The starting design was a 74-residue minibinder directed at a bacterial TetR/AcrR family transcriptional regulator.

Target sequence: MKTEEKAPPEEKKTYRQILDAAVEVFASKGYHSTRVDDIVKSSGTSKGAFYFYFPSKEKIFLSVVDDFANRLAEALEESIEQEEQGIQRVDAALQRCLRIFGKYRYLAKIFLIQAAGIGPAFEEKRMDIHSRFAQTIKVYLDQAIEEGDIPAIDTQVASLAWMGAINEVVIRWVLTGEPEPERSLPALRTILLRSVGVSESDIQKLEATQV

Starting design: SREFFRRLFEGLQRDFDRVFEEIGGEDNPEARQLREMFDMLMQGFDEDEDDDPVVNLLIGYLMLFILQRLMELQ

The two are predicted to dock like this:
Amino acid sequence: MKTEEKAPPEEKKTYRQILDAAVEVFASKGYHSTRVDDIVKSSGTSKGAFYFYFPSKEKIFLSVVDDFANRLAEALEESIEQEEQGIQRVDAALQRCLRIFGKYRYLAKIFLIQAAGIGPAFEEKRMDIHSRFAQTIKVYLDQAIEEGDIPAIDTQVASLAWMGAINEVVIRWVLTGEPEPERSLPALRTILLRSVGVSESDIQKLEATQV
Amino acid sequence: SREFFRRLFEGLQRDFDRVFEEIGGEDNPEARQLREMFDMLMQGFDEDEDDDPVVNLLIGYLMLFILQRLMELQ
Repeated sequence: MKTEEKAPPEEKKTYRQILDAAVEVFASKGYHSTRVDDIVKSSGTSKGAFYFYFPSKEKIFLSVVDDFANRLAEALEESIEQEEQGIQRVDAALQRCLRIFGKYRYLAKIFLIQAAGIGPAFEEKRMDIHSRFAQTIKVYLDQAIEEGDIPAIDTQVASLAWMGAINEVVIRWVLTGEPEPERSLPALRTILLRSVGVSESDIQKLEATQV
Repeated sequence: SREFFRRLFEGLQRDFDRVFEEIGGEDNPEARQLREMFDMLMQGFDEDEDDDPVVNLLIGYLMLFILQRLMELQ
């Protein structure tokens, strides 16, 4: 079937098929040993379709990097979607982030501190991931304002301030060993919820239902 | 799945080692720094008991960028 007749959905399907095949072939053979023909065969598409989307093996490799960034963002969002209210979703997103970096010090060190040594393309994608997370928080804060659960605030500034506060506490712990996450992260969670006007009764309710 | 990530990361490790040898990486301070980061990621994955998909995706994301940077030193 030709991709031109079903532009957006068919293009996304064929693009996705080739990209998924590339990831699988890289997993089985490694990047260096992989040929375009290996990916074409694994994907069940044509060589013409491959080159339409990916001019070279280098270009599909870069697209795999982008795909991992997108999957990471999606996986973060999945832990949020199960909550009914915007405040619960904001809290779930906050706890997910704090738990990952509070448990995996080496990841926080590389992702938050050593990123410049990886290169400007990584730094651009790192900032993009941070922006997507902040935007998600902003959306849920806006919903909470609309529902009357918190007062009106500048939610774009609030979400960026949250990311800054989280980064500072985590970076300090990574560099110095203090404050330890088991103590600092529950305190930071409460501070951040208060900063956007979540009531004490709602904070207590959230703390009682999420460990 | 954990098995998928293990295969991917082991493949990336082999690619990293190949490029590292080709550029004389032991004599390149930047390459040695990239190896240290890559080794930390692999060790963290091997020791991880939780198999959290967000963690595995972050490890993969970082490994892919580290490999890309190493190849740029060629």

All structures were modelled, and each effect on binding was a computational judgement of the predicted interface, not a measurement.

Helix 3 of the binder lay along a broad, mostly hydrophobic surface that included target F61, V65, F68, L72 and F122. Helix 1 rested against target V23 and A27 and reached H32, while helix 2 covered target I110. In the loop before helix 3, binder D48 hydrogen-bonded to target Y104, and D50 and D52 formed salt bridges with target K103 and R96, respectively. Each variant was made from, and compared with, the best design so far, termed the incumbent. All substitutions were in the binder, and they were carried forward only where stated.

## Variant 1: L41V

L41V, in helix 2, left predicted binding about unchanged. The leucine had rested against target Y106 and I110, whereas the shorter valine only grazed I110. Elsewhere, binder I59 gained contact with target L107, and binder R7 lost its salt bridge to target E24. The full reach of leucine appeared dispensable here.

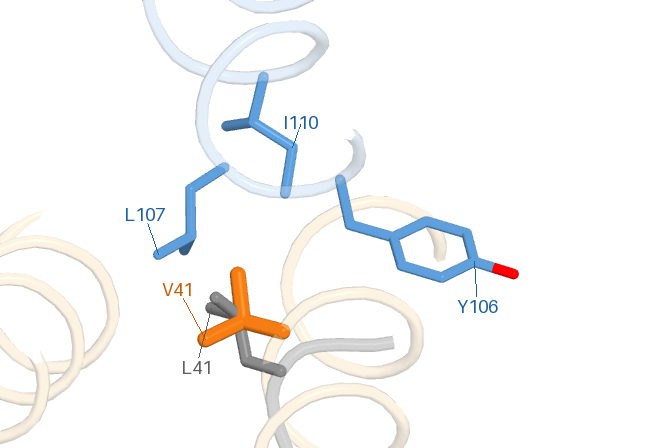
L41V beside target Y106, L107 and I110, with the old side chain in gray, the new one in orange and target residues in blue. Only one of the repeated predictions is pictured each time, with dashes for its possible hydrogen bonds; the text goes by what most predictions agree on, which may be fewer bonds.

## Variant 2: F65M

With F65M in helix 3, the design was expected to be a stronger binder, and it became the incumbent. Methionine kept the phenylalanine's contacts with target V65, A121 and F122 but not K125. No added contact explained the gain, though a flexible hydrophobic chain may have fitted this space more easily than a rigid ring.

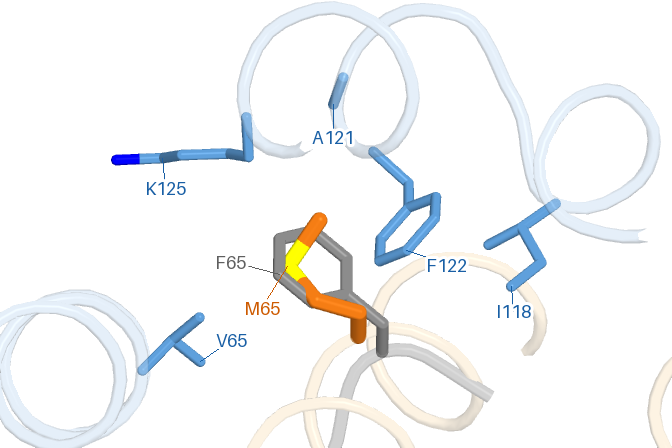
F65M among target V65, I118, A121, F122 and K125.

## Variant 3: F4Y

The helix 1 substitution F4Y was predicted to give a weaker binder. Phenylalanine had touched target V23, E24 and A27, of which tyrosine retained only V23, and binder R7 also left target A27. The added hydroxyl may have displaced the ring. New contacts elsewhere, including a salt bridge from binder D52 to target R99, evidently did not compensate.

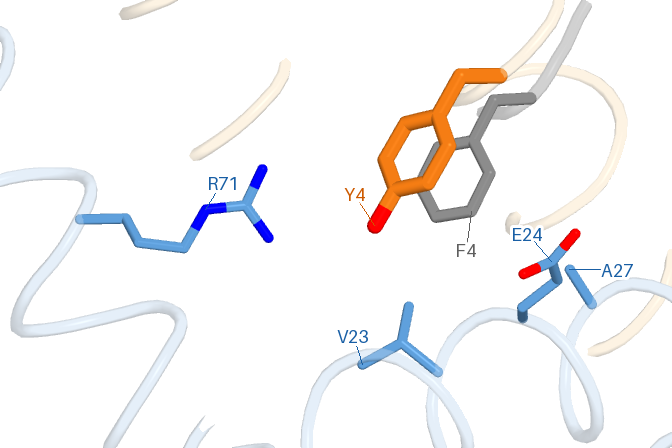
F4Y with target V23, E24, A27 and R71.

## Variant 4: D15M and V55P

Combining D15M in helix 1 with V55P in helix 3 gave what was expected to be a far weaker binder. Methionine stayed against target G30 and Y31 and reached F61, but lost the aspartate's hydrogen bonds to the backbone of target Y31 and H32. Proline preserved the valine's contact with target Y104, although it can strain a helix. Either substitution could have been responsible.

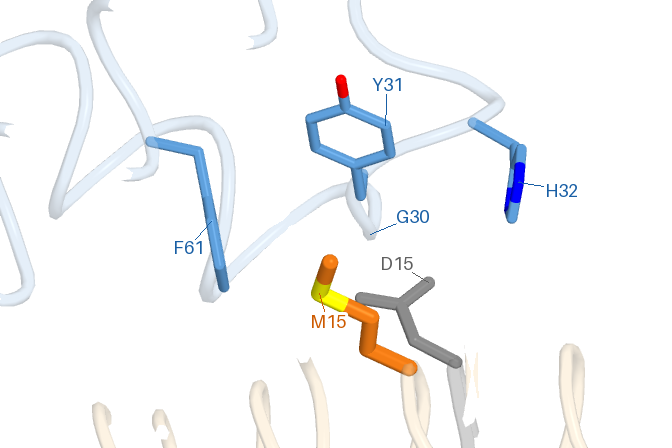
D15M near target G30, Y31, H32 and F61.

## Variant 5: L8E and R14M

L8E and R14M, both in helix 1, were together predicted to make a much weaker binder. Leucine had sat against target F26, A27 and F68, while glutamate contacted only V23. Position 14, previously at the fringe of the interface, now met target K29. Placing a charge in a hydrophobic patch was the likelier cost, but the substitutions were not separated.

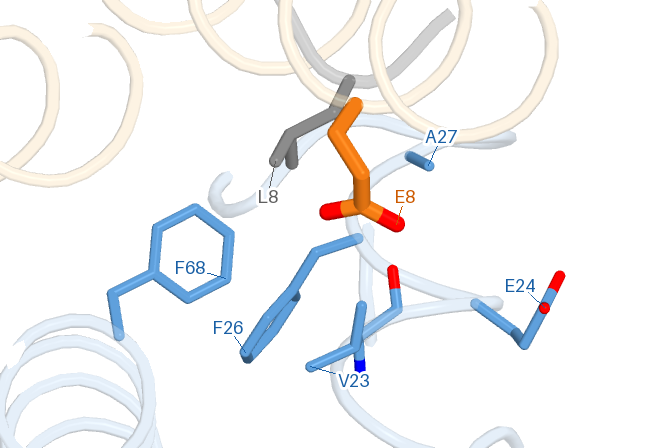
L8E with target V23, E24, F26, A27 and F68.

## Variant 6: M37L and I59T

The variant carrying M37L in helix 2 and I59T in helix 3 was expected to bind about as well as the incumbent. Leucine kept the methionine's contacts with target Q114 and I118 but lost I110, and binder Q33 gained a hydrogen bond to target Q114. Position 59 only brushed target Y106 and L107 with either side chain, which may explain why a polar residue was tolerated.

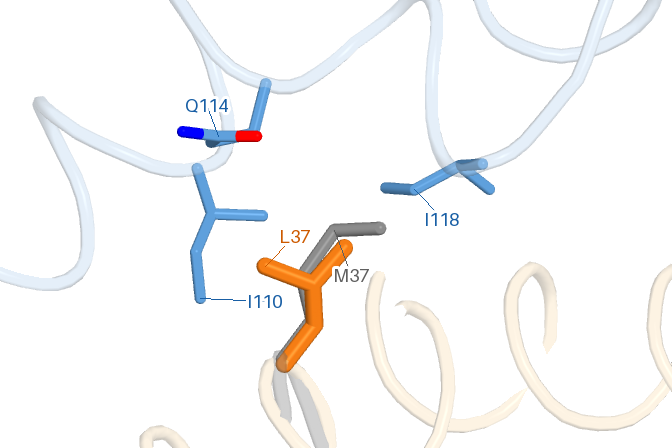
M37L beside target I110, Q114 and I118.

## Variant 7: D15Y

D15Y, alone in helix 1, yielded a weaker predicted binder. Tyrosine leaned on target Y31 but gave up the contact with G30 and the hydrogen bonds to the Y31 and H32 backbone. As with D15M, the result suggested that extra bulk could not replace a carboxylate accepting hydrogen bonds from the target's main chain.

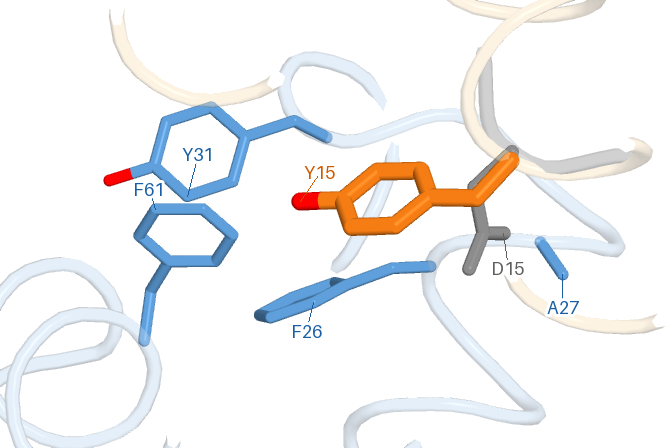
D15Y with target F26, A27, Y31 and F61, the old binder superimposed on the new pose.

## Variant 8: M40F and D52Q

With M40F in helix 2 and D52Q in the loop, a far weaker binder was expected. Methionine had contacted target I110, and aspartate had paired with target R96. The variant could not be placed reliably on the target, so its contacts offered no explanation. Crowding by the ring and loss of the negative charge were both plausible causes.

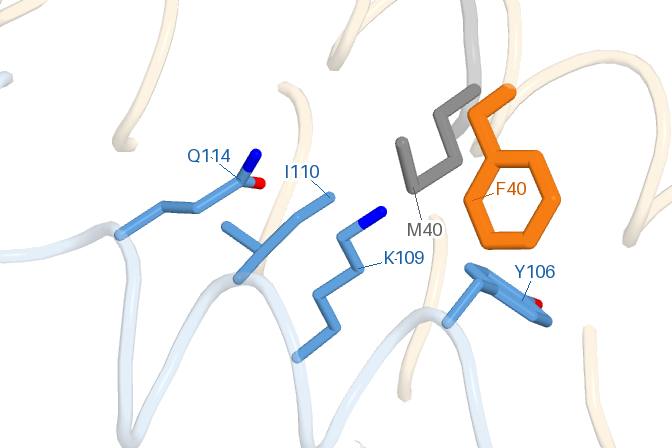
M40F with target Y106, K109, I110 and Q114, the variant superimposed on the earlier design's pose.

## Variant 9: F4R and R18E

The helix 1 pair F4R and R18E was expected to produce a weaker binder. Arginine exchanged the ring's packing against target V23, E24 and A27 for a salt bridge with E24, but lay near the like-charged target R71. At position 18, glutamate kept little of the former contact with target H32. Lost packing and charge repulsion may have outweighed the new ion pair.

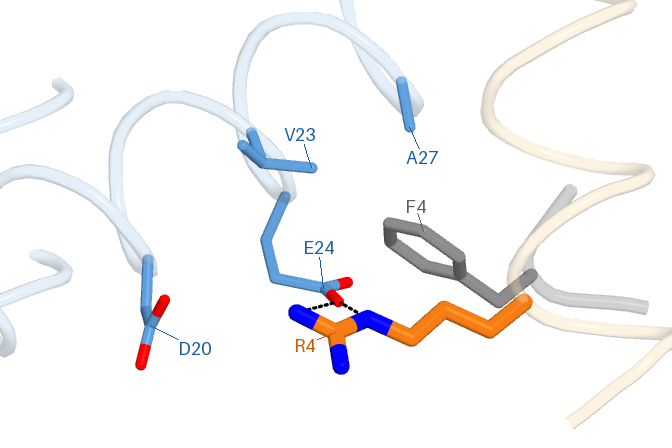
F4R near target D20, V23, E24 and A27.

## Variant 10: L41F

Introducing L41F into helix 2 made for a weaker binder in the prediction. The ring retained target Y106 and I110 and added L107, but binder V54 and L62 lost their contacts with target I100 and I110, respectively. Since valine had been tolerated here, the larger side chain may have wedged helix 3 away from its seat.

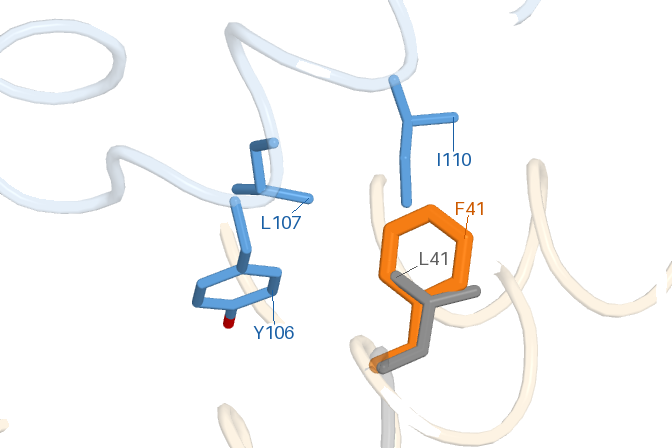
L41F against target Y106, L107 and I110.

## Variant 11: D15N and M37Y

D15N in helix 1, together with M37Y in helix 2, was predicted to give a far weaker binder. Asparagine, despite its similar size, lost the backbone hydrogen bonds and scarcely reached target G30 and Y31. Tyrosine maintained contact with target I110, Q114 and I118 and added a hydrogen bond to Q114. The earlier results pointed to loss of the aspartate, although a cost from M37Y could not be excluded.

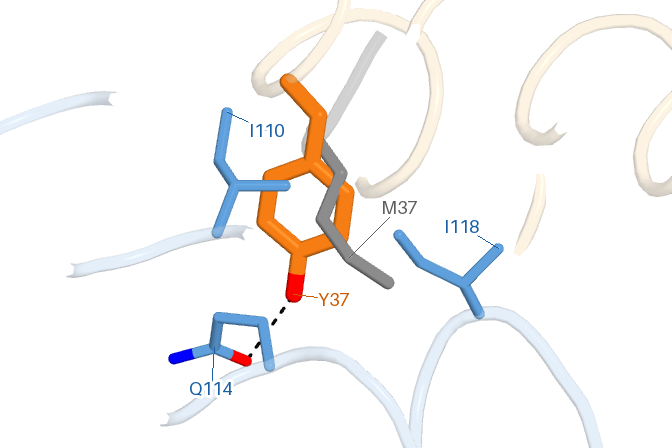
M37Y beside target I110, Q114 and I118.

## Variant 12: L8F and Y61F

The design bearing L8F in helix 1 and Y61F in helix 3 was expected to be a stronger binder and became the incumbent. Binder F8 added target V23 to the leucine's contacts with F26, A27 and F68. Binder F61 kept target V65, A69 and F122, left F68, and reached K125 and I129. Binder V54, L58 and M65 also gained packing. Fuller coverage at position 8 and removal of a hydroxyl from nonpolar surroundings could each have helped, but neither was tested alone.

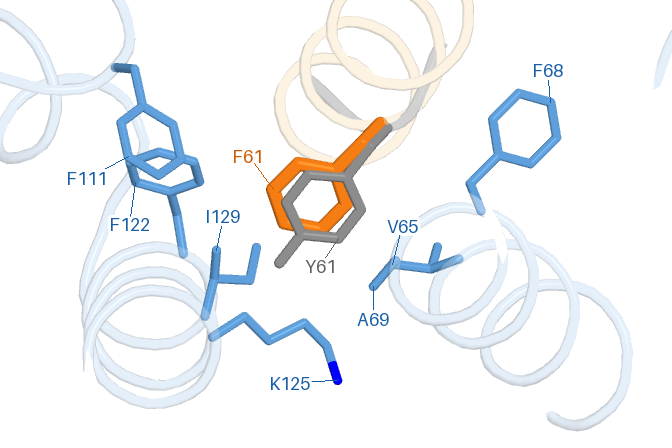
Y61F among target V65, F68, A69, F111, F122, K125 and I129.

## Variant 13: N56L and L64M

N56L and L64M, both in helix 3, made no appreciable difference to expected binding. Position 56 had no persistent target contact before or after. Methionine reproduced the leucine's packing against target F61, V64, V65 and F68, suggesting that either chain suited the site. Binder F5 regained target F68, while binder Q68 and M71 lost target F61.

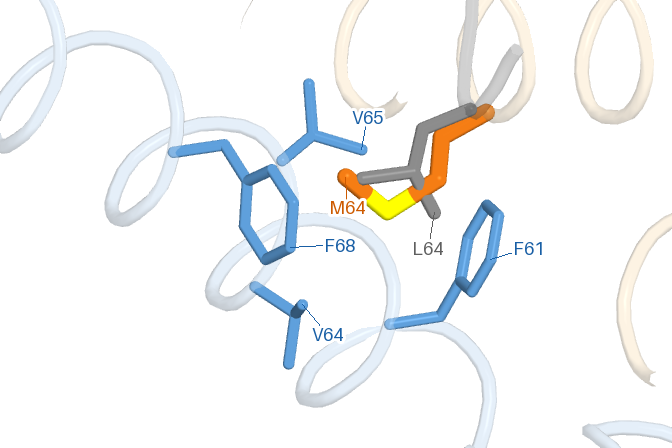
L64M with target F61, V64, V65 and F68.

## Variant 14: F8Y and V54L

Pairing F8Y in helix 1 with V54L in helix 3 resulted in a much weaker predicted binder. Tyrosine held target F26, A27 and F68 but lost V23, and binder F4 and R7 also lost some packing. Leucine touched the same target residues as valine: L72, A75, L76, R96 and I100. These modest changes did not explain so large a drop, which might have reflected a buried hydroxyl or crowding at position 54.

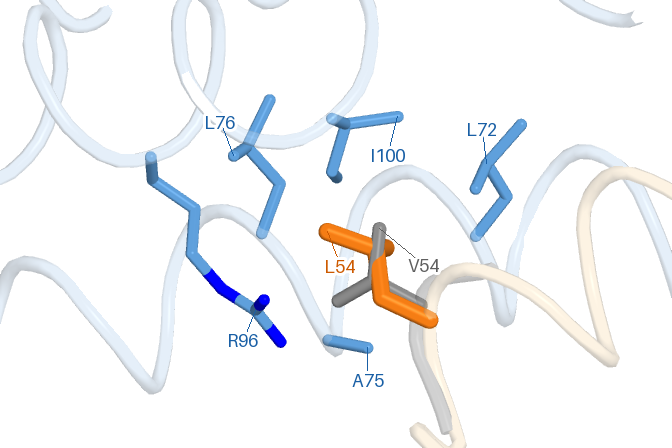
V54L among target L72, A75, L76, R96 and I100.

## Variant 15: R7V and G60W

With R7V in helix 1 and G60W in helix 3, the design was expected to be a far weaker binder. Valine lost the arginine's salt bridge to target E24 and most of its contact with A27. Where glycine had hardly met target F68, tryptophan pressed on both F68 and V23. Binder F4 and F8 lost contacts in that same patch, so the large ring may have displaced them.

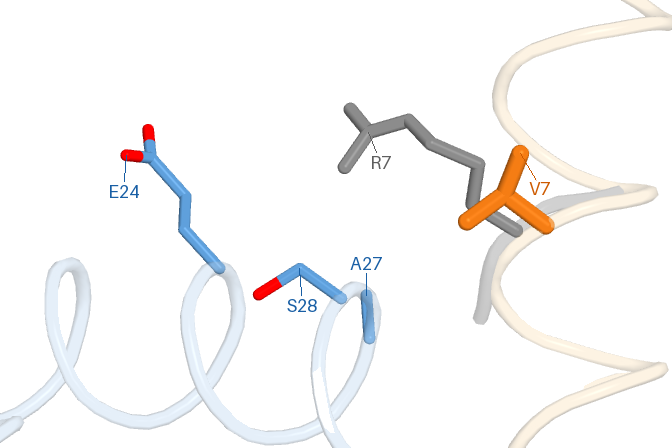
R7V near target E24, A27 and S28.

## Variant 16: R7K and G44A

R7K in helix 1 and G44A in helix 2 were jointly predicted to yield a weaker binder. Lysine kept the positive charge yet lost the salt bridge to target E24 and only skimmed A27, suggesting that arginine's reach or shape mattered. Alanine lacked the glycine's slight contact with target Y106, and binder L41 also lost Y106, so both sites may have contributed.

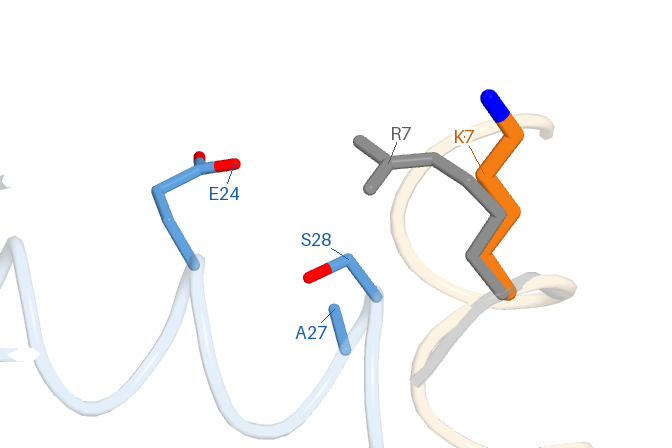
R7K near target E24, A27 and S28.

## The resulting design

Variant 12, carrying L8F, Y61F and F65M, was the best overall and was expected to be a far stronger binder than the starting design.

Final sequence: SREFFRRFFEGLQRDFDRVFEEIGGEDNPEARQLREMFDMLMQGFDEDEDDDPVVNLLIGFLMLMILQRLMELQ

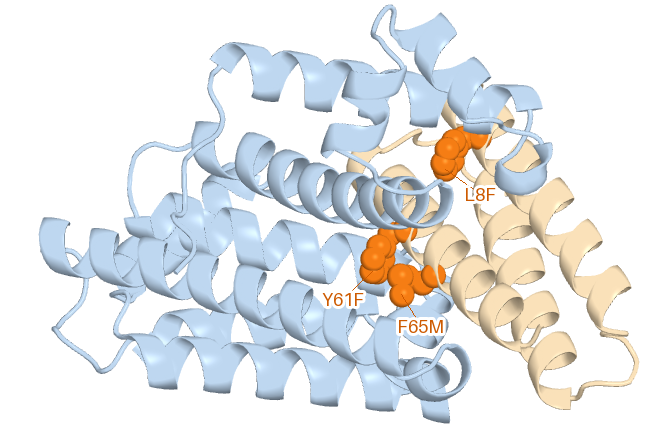
The final complex, with the target in pale blue, the binder in pale orange and the side chains of L8F, Y61F and F65M as orange spheres.

The predictions favored a hydrophobic face on binder helix 3, formed by V54, L57, L58, F61, L62, leucine or methionine at 64, and methionine over phenylalanine at 65. On helix 1, they favored phenylalanines at 4 and 8 against target V23 and A27, arginine at 7 opposite target E24, and aspartate at 15 for the target Y31 and H32 backbone. Every variant replacing that aspartate was predicted to bind more weakly. Helix 2 was suited by moderate aliphatic side chains at 37, 40 and 41. The acidic loop complemented target R96 and K103, although its contribution was never isolated.

The predictions disfavored tyrosine at binder position 4 and phenylalanine at 41. On the less certain evidence of paired substitutions, they also disfavored a charge at 4 or 8, a hydroxyl at 8, proline at 55, and added bulk at 40, 54 or 60.